# Designing a minibinder for a bacterial glutaredoxin domain-containing protein

The target is a glutaredoxin domain-containing protein from bacteria.

Target sequence: MEEHVLYFSSLCPDTKAFVEELQRQNISYREVDITASMANLKEFIRLRDDKPQFEGRKQWGLVGVPCLVTKTGQYIFEIGQLNGTSCEAVPVE

Starting binder sequence: EISDDEYRELIARALRLAQELKAKGAKREDFYEDLEEFFDEFERNTGGSSDVRELVRFAFEFFLSFYFKS

A model of the two together, with the target as the first chain:
């Protein structure tokens, strides 16, 4: 991919902290707010249904947002992955 | 087919209902019942297709994951 893509909902309080961390790190991304348009929801559902990275969340009944899909194809679901407070921390440009 | 404005209004109305029910201490199953009535009204007013209906139902389950832990 040529850009990072953030799948999120502006109506979800948990998304705020995730977005603030992305902005603190000056990470650019295309925004896909799944509660803002049907086209955005459709895009997310196609991804969620196709990618194995979502299977654990689907099994636990979780929607899977926020989710940053990096230009290198990495999937980041938790703020700890961005700021190094998780053992699965992922450097993102 | 619904417009993005209609979709956003439906989502905003569902959010307000969820917040009110949670503030009253309503159980998750009460939330489902009220959302089904709300969803049925939406379908009657918009003539939604099966694809649109499925996507909107997914969005409602999204609210449940944020406001009512399973």
């Amino acid at each position: 991919m040529e850009e990072h893509v953030l799948y999120f909902s502006s109506l979800c309080p948990d998304t705020k902290a995730f977005v603030e961390e992305l902005q603190r790190q000056n990470i650019s991304y295309r925004e896909v707010d799944i509660t803002a348009s049907m086209a955005n929801l459709k895009e997310f559902i196609r991804l969620r249904d196709d990618k194995p990275q979502f299977e654990g969340r689907k099994q636990w009944g979780l929607v899977g947002v926020p989710c940053l899909v990096t230009k290198t194809g990495q999937y980041i679901f938790e703020i700890g992955q961005l700021n190094g407070t998780s053992c699965e921390a992922v450097p993102v440009e | 087919e619904i417009s993005d404005d209609e979709y956003r209004e439906l989502i905003a109305r569902a959010l307000r209902l969820a917040q009110e029910l949670k503030a009253k201490g309503a159980k998750r199953e009460d939330f489902y019942e009220d959302l089904e009535e709300f969803f049925d009204e939406f379908e009657r007013n918009t003539g939604g297709s099966s694809d649109v209906r499925e996507l909107v139902r997914f969005a409602f389950e999204f609210f449940l994951s944020f406001y009512f832990k399973s």

All structures and binding changes here are computational predictions, not measurements.

## Round 1: D4L/F62D

The binder's D4, in helix 1, rests against target S37 and hydrogen-bonds to the backbone of M38. Its F62, in helix 3, lies against target S9, I34, V63 and V65. Introducing D4L/F62D is predicted to lower affinity sharply.

The model cannot place this variant reliably on the target. Leucine has no side-chain hydrogen bond to offer, and aspartate brings a charge to a mostly nonpolar patch, so either could be responsible. The starting design remains the running best.

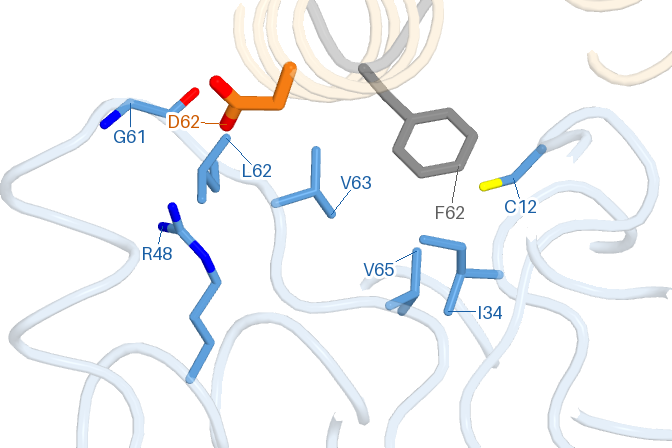
F62D is shown near target I34, V63 and V65, with the old side chain in gray, the new one in orange and target residues in blue. Here and below, any dashes link polar atoms that lie close in one sampled model; only those that persist from model to model count as bonds in the text.

## Round 2: Y7E/V52M

The binder's Y7, in helix 1, hydrogen-bonds to the backbone of target I34 and touches T35 through M38 as well as L41. Its V52, in helix 3, only grazes target M38. The Y7E/V52M variant is predicted to form a much weaker complex than the running best.

Again no dependable binding mode emerges, and both mutations are dropped. Losing the well-connected tyrosine is the likelier cause, although this pair does not isolate it.

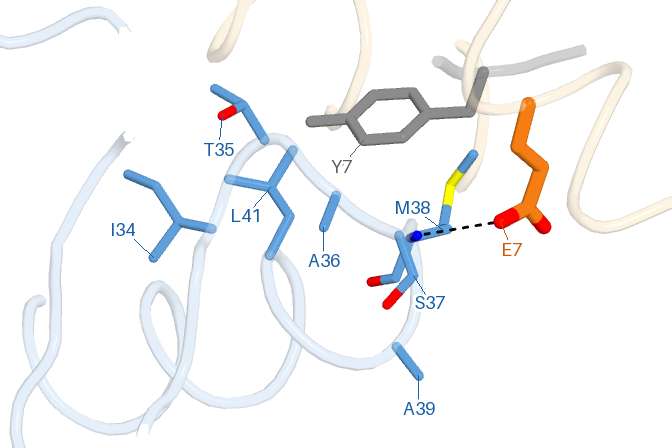
Y7E is shown with target I34 through A39 and L41.

## Round 3: D4E/L15H

Both positions are in binder helix 1, where D4 meets target S37 and the M38 backbone, and L15 touches target L11. Our model suggests that D4E/L15H enhances recognition of the target.

E4 lies against target S37 and M38 and hydrogen-bonds to the backbones of both M38 and A39. H15 keeps the contact with target L11, while binder Y7 and R8 lose theirs with A36. Target M38 and A39 begin a helix, where exposed backbone NH groups welcome a carboxylate, and the longer glutamate plausibly reaches them better. The gain belongs to the pair, and both mutations are carried forward.

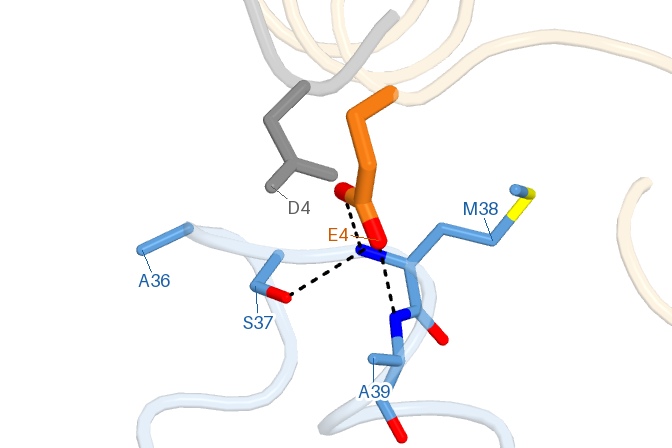
D4E is shown with target A36, S37, M38 and A39.

## Round 4: Y7R

In the running best, binder Y7 bonds to the target's I34 backbone and nestles among T35, S37, M38 and L41. If Y7R is applied, binding is expected to fall steeply.

The variant has no convincing placement, and this time a single mutation is responsible. Arginine can donate hydrogen bonds, but its flexible, charged side chain is probably a poor substitute for a flat ring beside methionine and leucine. Y7 stays.

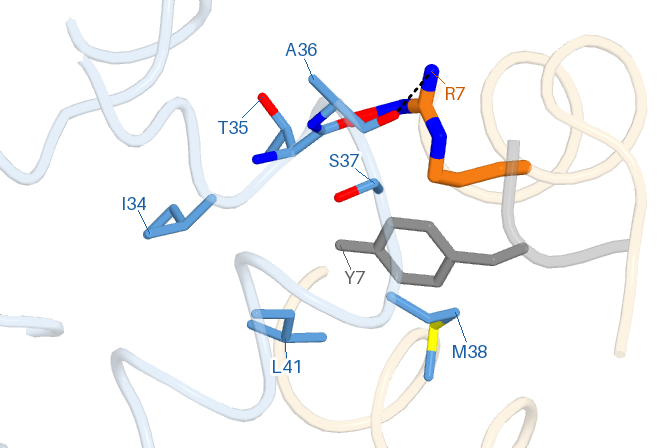
Y7R is shown with target I34 through M38 and L41.

## Round 5: A59L

The binder's A59, in helix 3, makes no consistent contact with the target. The A59L variant is predicted to bind more strongly than the running best.

L59 reaches target L41, and binder E54 gains a contact with target I45. The larger side chain likely fills space that alanine left open, burying more of the target helix's hydrophobic face. A59L joins the running best.

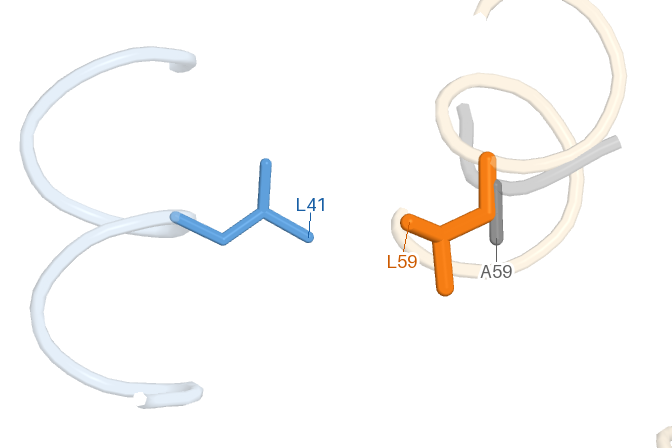
A59L is shown with target L41.

## Round 6: F58R/S65N

In binder helix 3, F58 spreads across target I34, L41, F44, I45, R48 and V63, while S65 just brushes target V63. Carrying F58R/S65N, the binder is predicted to bind far worse than the running best.

R58 touches target I45 and forms a salt bridge with D49, but also sits close to the positive R48. N65 only skims target G61, L62 and V63. The binder's E54 and L59 lose their contacts with target I45 and L41. Repulsion and lost packing may outweigh the salt bridge, though N65 could contribute. Neither mutation is kept.

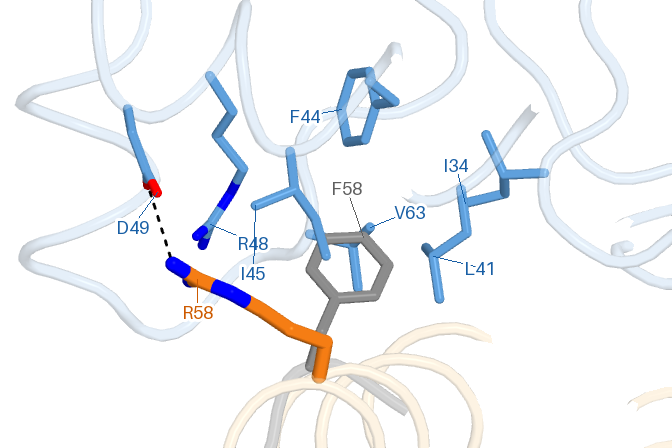
F58R is shown with target residues including L41, I45, R48 and D49.

## Round 7: L55K

The binder's L55, in helix 3, sits against target M38 and L41. Introducing L55K causes a large drop in predicted affinity.

K55 touches target L41, K42 and I45 but leaves M38, and binder E54 loses its contact with I45. Lysine probably suffers from bringing a charge onto a hydrophobic surface, next to the target's own positive K42. L55 is retained.

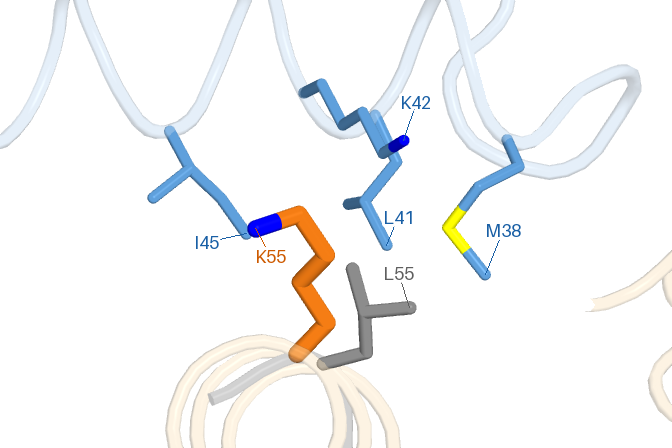
L55K is shown with target M38, L41, K42 and I45.

## Round 8: F58V/K69S

Binder F58 covers the broad patch formed by target I34, L41, F44, I45, R48 and V63. Binder K69, in the terminal loop, has only glancing contact with target D14 and V65. The modelled complex with the F58V/K69S variant is tighter than that of the running best.

V58 touches only target I45, S69 has no lasting target contact, and binder F62 loses target V63. These contacts do not explain the gain. A smaller side chain at 58 might let the helix settle more comfortably, or removing the lysine might help. Both mutations are carried forward.

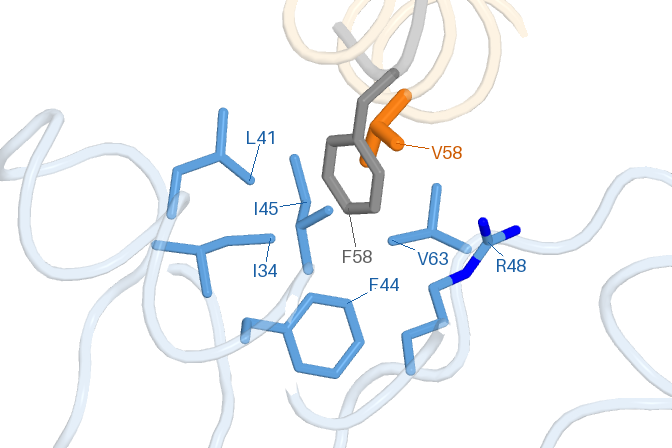
F58V is shown with target I34, L41, F44, I45, R48 and V63.

## Round 9: F62Y/F66Y

In binder helix 3, F62 now lies against target S9, L11, C12 and T35, and F66 against target L11. Our model suggests that F62Y/F66Y severely hinders recognition of the target.

Y62 hydrogen-bonds to target S9 and touches T35 and V63, but leaves L11 and C12. Y66 bonds to the target's L11 backbone and contacts L11, C12 and P13. Binder F63 loses target L11. The new hydrogen bonds may not repay the cost of taking hydroxyl groups out of water and rearranging the rings. Both phenylalanines stay.

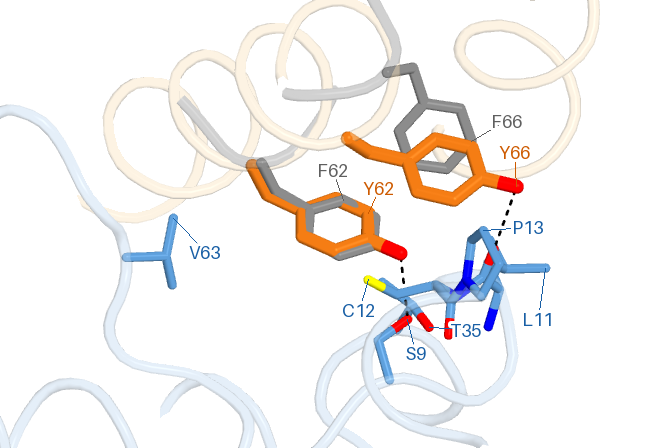
F62Y and F66Y are shown with target S9, L11, C12, P13, T35 and V63.

## Round 10: I11L

The binder's I11, in helix 1, leans on target T35. If I11L is applied, predicted binding goes down a long way.

The new leucine still touches target T35, but binder Y7 loses that residue and binder H15 loses target L11. Since leucine and isoleucine differ only in branching, the result suggests a closely fitted site where shape affects the neighbors' contacts. I11 is kept.

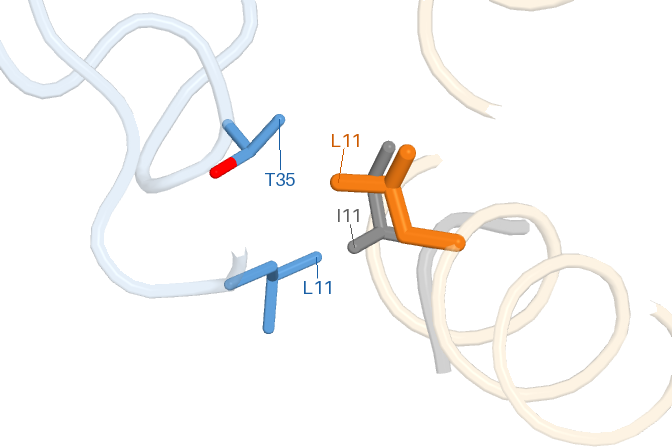
Binder mutation I11L is shown with the target's L11 and T35.

## Round 11: E4T/E54Y

Binder E4 touches target S37 and M38 and bonds to the M38 and A39 backbones. Binder E54, in helix 3, rests on target I45, near the similarly charged D49. The E4T/E54Y variant is computed to bind far less strongly than the running best.

Y54 keeps target I45 and hydrogen-bonds to D49, and binder Y7 and F62 pick up target A36 and V65. T4, however, only grazes target A36. Losing the backbone hydrogen bonds is a plausible cause, which leaves the merit of Y54 unresolved. The pair is discarded.

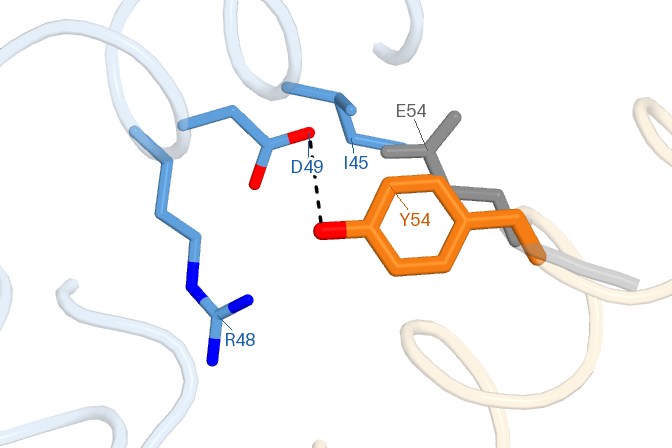
E54Y is shown with target I45, R48 and D49.

## Round 12: I2V

The binder's I2, in the loop before helix 1, touches target M38. Carrying I2V, the binder is expected to bind about as well as the running best.

V2 preserves that contact, so the extra carbon of isoleucine seems to matter little here. With no clear gain, I2 stays.

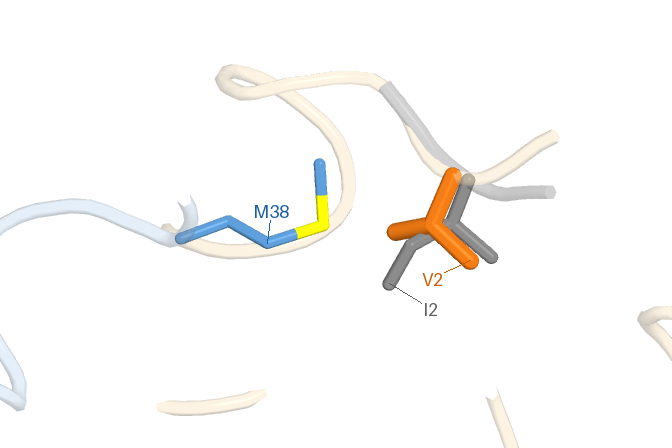
I2V is shown with target M38.

## Round 13: Y7L

Binder Y7 combines its hydrogen bond to the target's I34 backbone with contacts to T35, S37, M38 and L41. Introducing Y7L greatly decreases predicted affinity.

L7 touches only target M38. Binder E4 also loses its bond to the target's A39 backbone, and binder L55 loses M38. Together with the glutamate and arginine variants, this suggests that neither polarity nor hydrophobicity alone is enough. Tyrosine supplies both a broad ring and a well-placed hydroxyl, and it is retained.

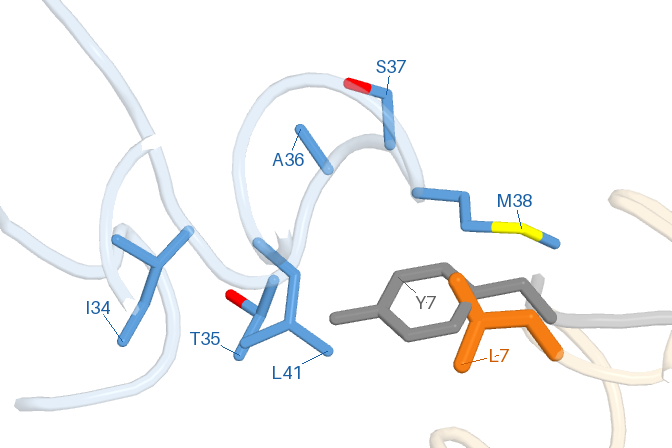
Y7L is shown with target I34 through M38 and L41.

## Round 14: E4I/V58Y

Binder E4 holds the backbone of target M38 and A39, and binder V58 touches target I45. The complex with the E4I/V58Y variant is predicted to be much weaker than that of the running best.

I4 makes only faint contact with target A36 and S37. Y58 meets target I45 and R48 and hydrogen-bonds to D49. Elsewhere, binder D51 gains a salt bridge with target K42, Y7 gains target A36, and F62 trades target C12 for V63. As in round 11, new contacts apparently cannot offset losing E4, though the bulk of Y58 may also hurt. Neither mutation is adopted.

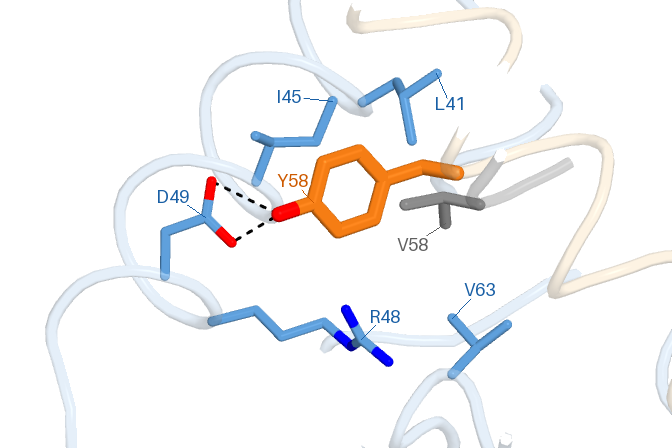
V58Y is shown with target L41, I45, R48, D49 and V63.

## Round 15: E4D/K24E

Binder E4 bonds to the target backbone at M38 and A39, whereas K24, farther along helix 1, has no regular target contact. Our model suggests that E4D/K24E hinders recognition of the target.

D4 only brushes target M38, and E24 makes no steady contact either. Aspartate keeps the charge but shortens the reach, which agrees with the reading of round 3. An indirect effect of the charge reversal at 24 remains possible. The running best is unchanged.

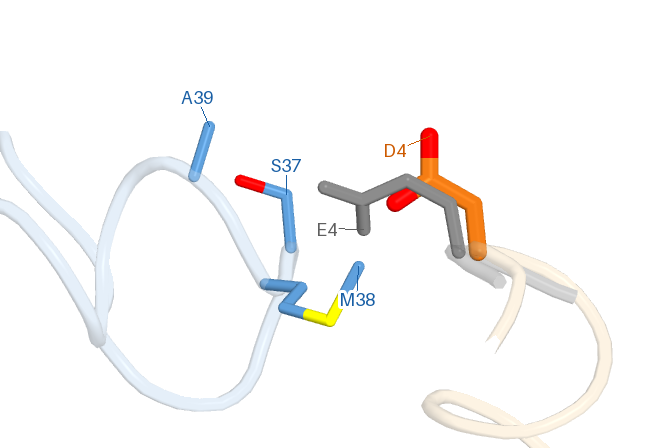
E4D is shown with target S37, M38 and A39.

## Round 16: I11Y

Binder I11 sits against target T35. If I11Y is applied, binding is predicted to drop substantially.

The model finds no trustworthy arrangement for the complex. A site that responds poorly even to leucine probably has no room for a tyrosine ring, and I11 stays.

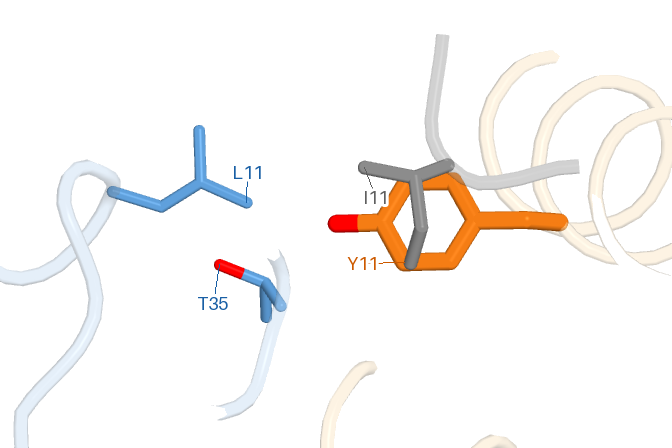
Binder mutation I11Y is shown with the target's L11 and T35.

## Round 17: F66L

Binder F66, late in helix 3, contacts target L11. The F66L variant is predicted to bind about as strongly as the running best.

L66 touches target C12 instead, and binder S69 gains a contact with target P13. An aromatic ring appears unnecessary at this position, but the exchange brings no clear advantage and is not kept.

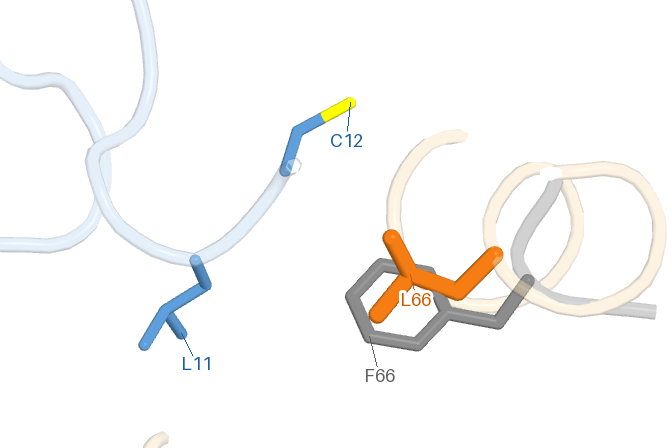
F66L is shown with target L11 and C12.

## Round 18: I11V/F63R

Binder I11 meets target T35, and binder F63, in helix 3, meets target L11. Carrying I11V/F63R, the binder is expected to bind much worse than the running best.

No reliable binding mode is found. Valine may underfill the shape-sensitive site at 11, while arginine puts a charge beside a target leucine. The two effects cannot be separated, and both mutations are dropped.

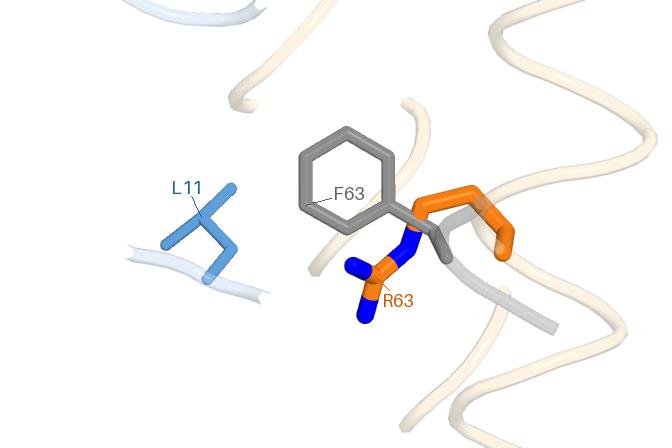
F63R is shown with target L11.

## Round 19: E54D/F66M

Binder E54 lies on target I45, close to the negative D49, and binder F66 touches target L11. Introducing E54D/F66M leaves predicted affinity essentially unchanged.

D54 only skims target I45, and M66 has no persistent target contact. Unless the mutations offset each other, both original contacts seem dispensable. The running best stands.

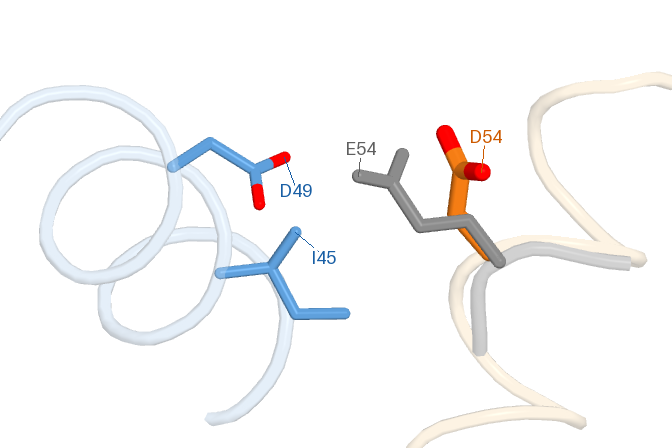
E54D is shown with target I45 and D49.

## The best design

The overall best comes from round 8 and carries D4E/L15H/F58V/A59L/K69S. It is predicted to bind far better than the starting design, with a confidently modelled interface.

Final binder sequence: EISEDEYRELIARAHRLAQELKAKGAKREDFYEDLEEFFDEFERNTGGSSDVRELVRVLFEFFLSFYFSS

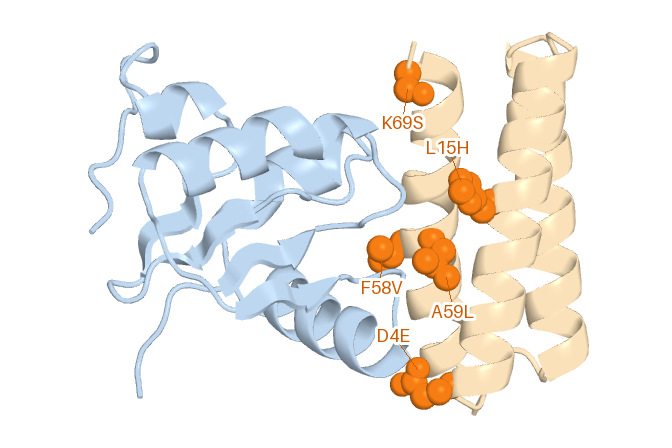
The whole final complex is shown with the target in pale blue, the binder in pale orange and the side chains that differ from the start as orange spheres.

## What this target wants from a binder

Against target I34 through A39, the predictions favor a precise fit from binder helix 1. Tyrosine at 7 supplies a ring and a backbone hydrogen bond, and isoleucine at 11 fits against target T35. Even I11L is costly. Glutamate at 4 reaches the backbone at the start of the target helix, although it was never changed alone.

Along target M38, L41 and I45, the predictions favor nonpolar side chains from binder helix 3: leucine at 55 and 59, with valine sufficient at 58. Variants with a positive charge at 55 or 58 fare poorly. The final model instead pairs charges nearby, binder E1 with target K42 and binder E61 with target R48, though neither pairing was tested.

At the target loop from S9 to C12, the predictions favor keeping binder F62 and F63, since every paired mutation that made either more polar fares badly. Binder H15 also touches this loop, and positions 2, 54 and 66 tolerate conservative changes.

Above all, the predictions argue against giving up backbone hydrogen bonds or close nonpolar packing for new polar contacts elsewhere. Several variants gain a salt bridge or hydrogen bond and are still predicted to bind far worse.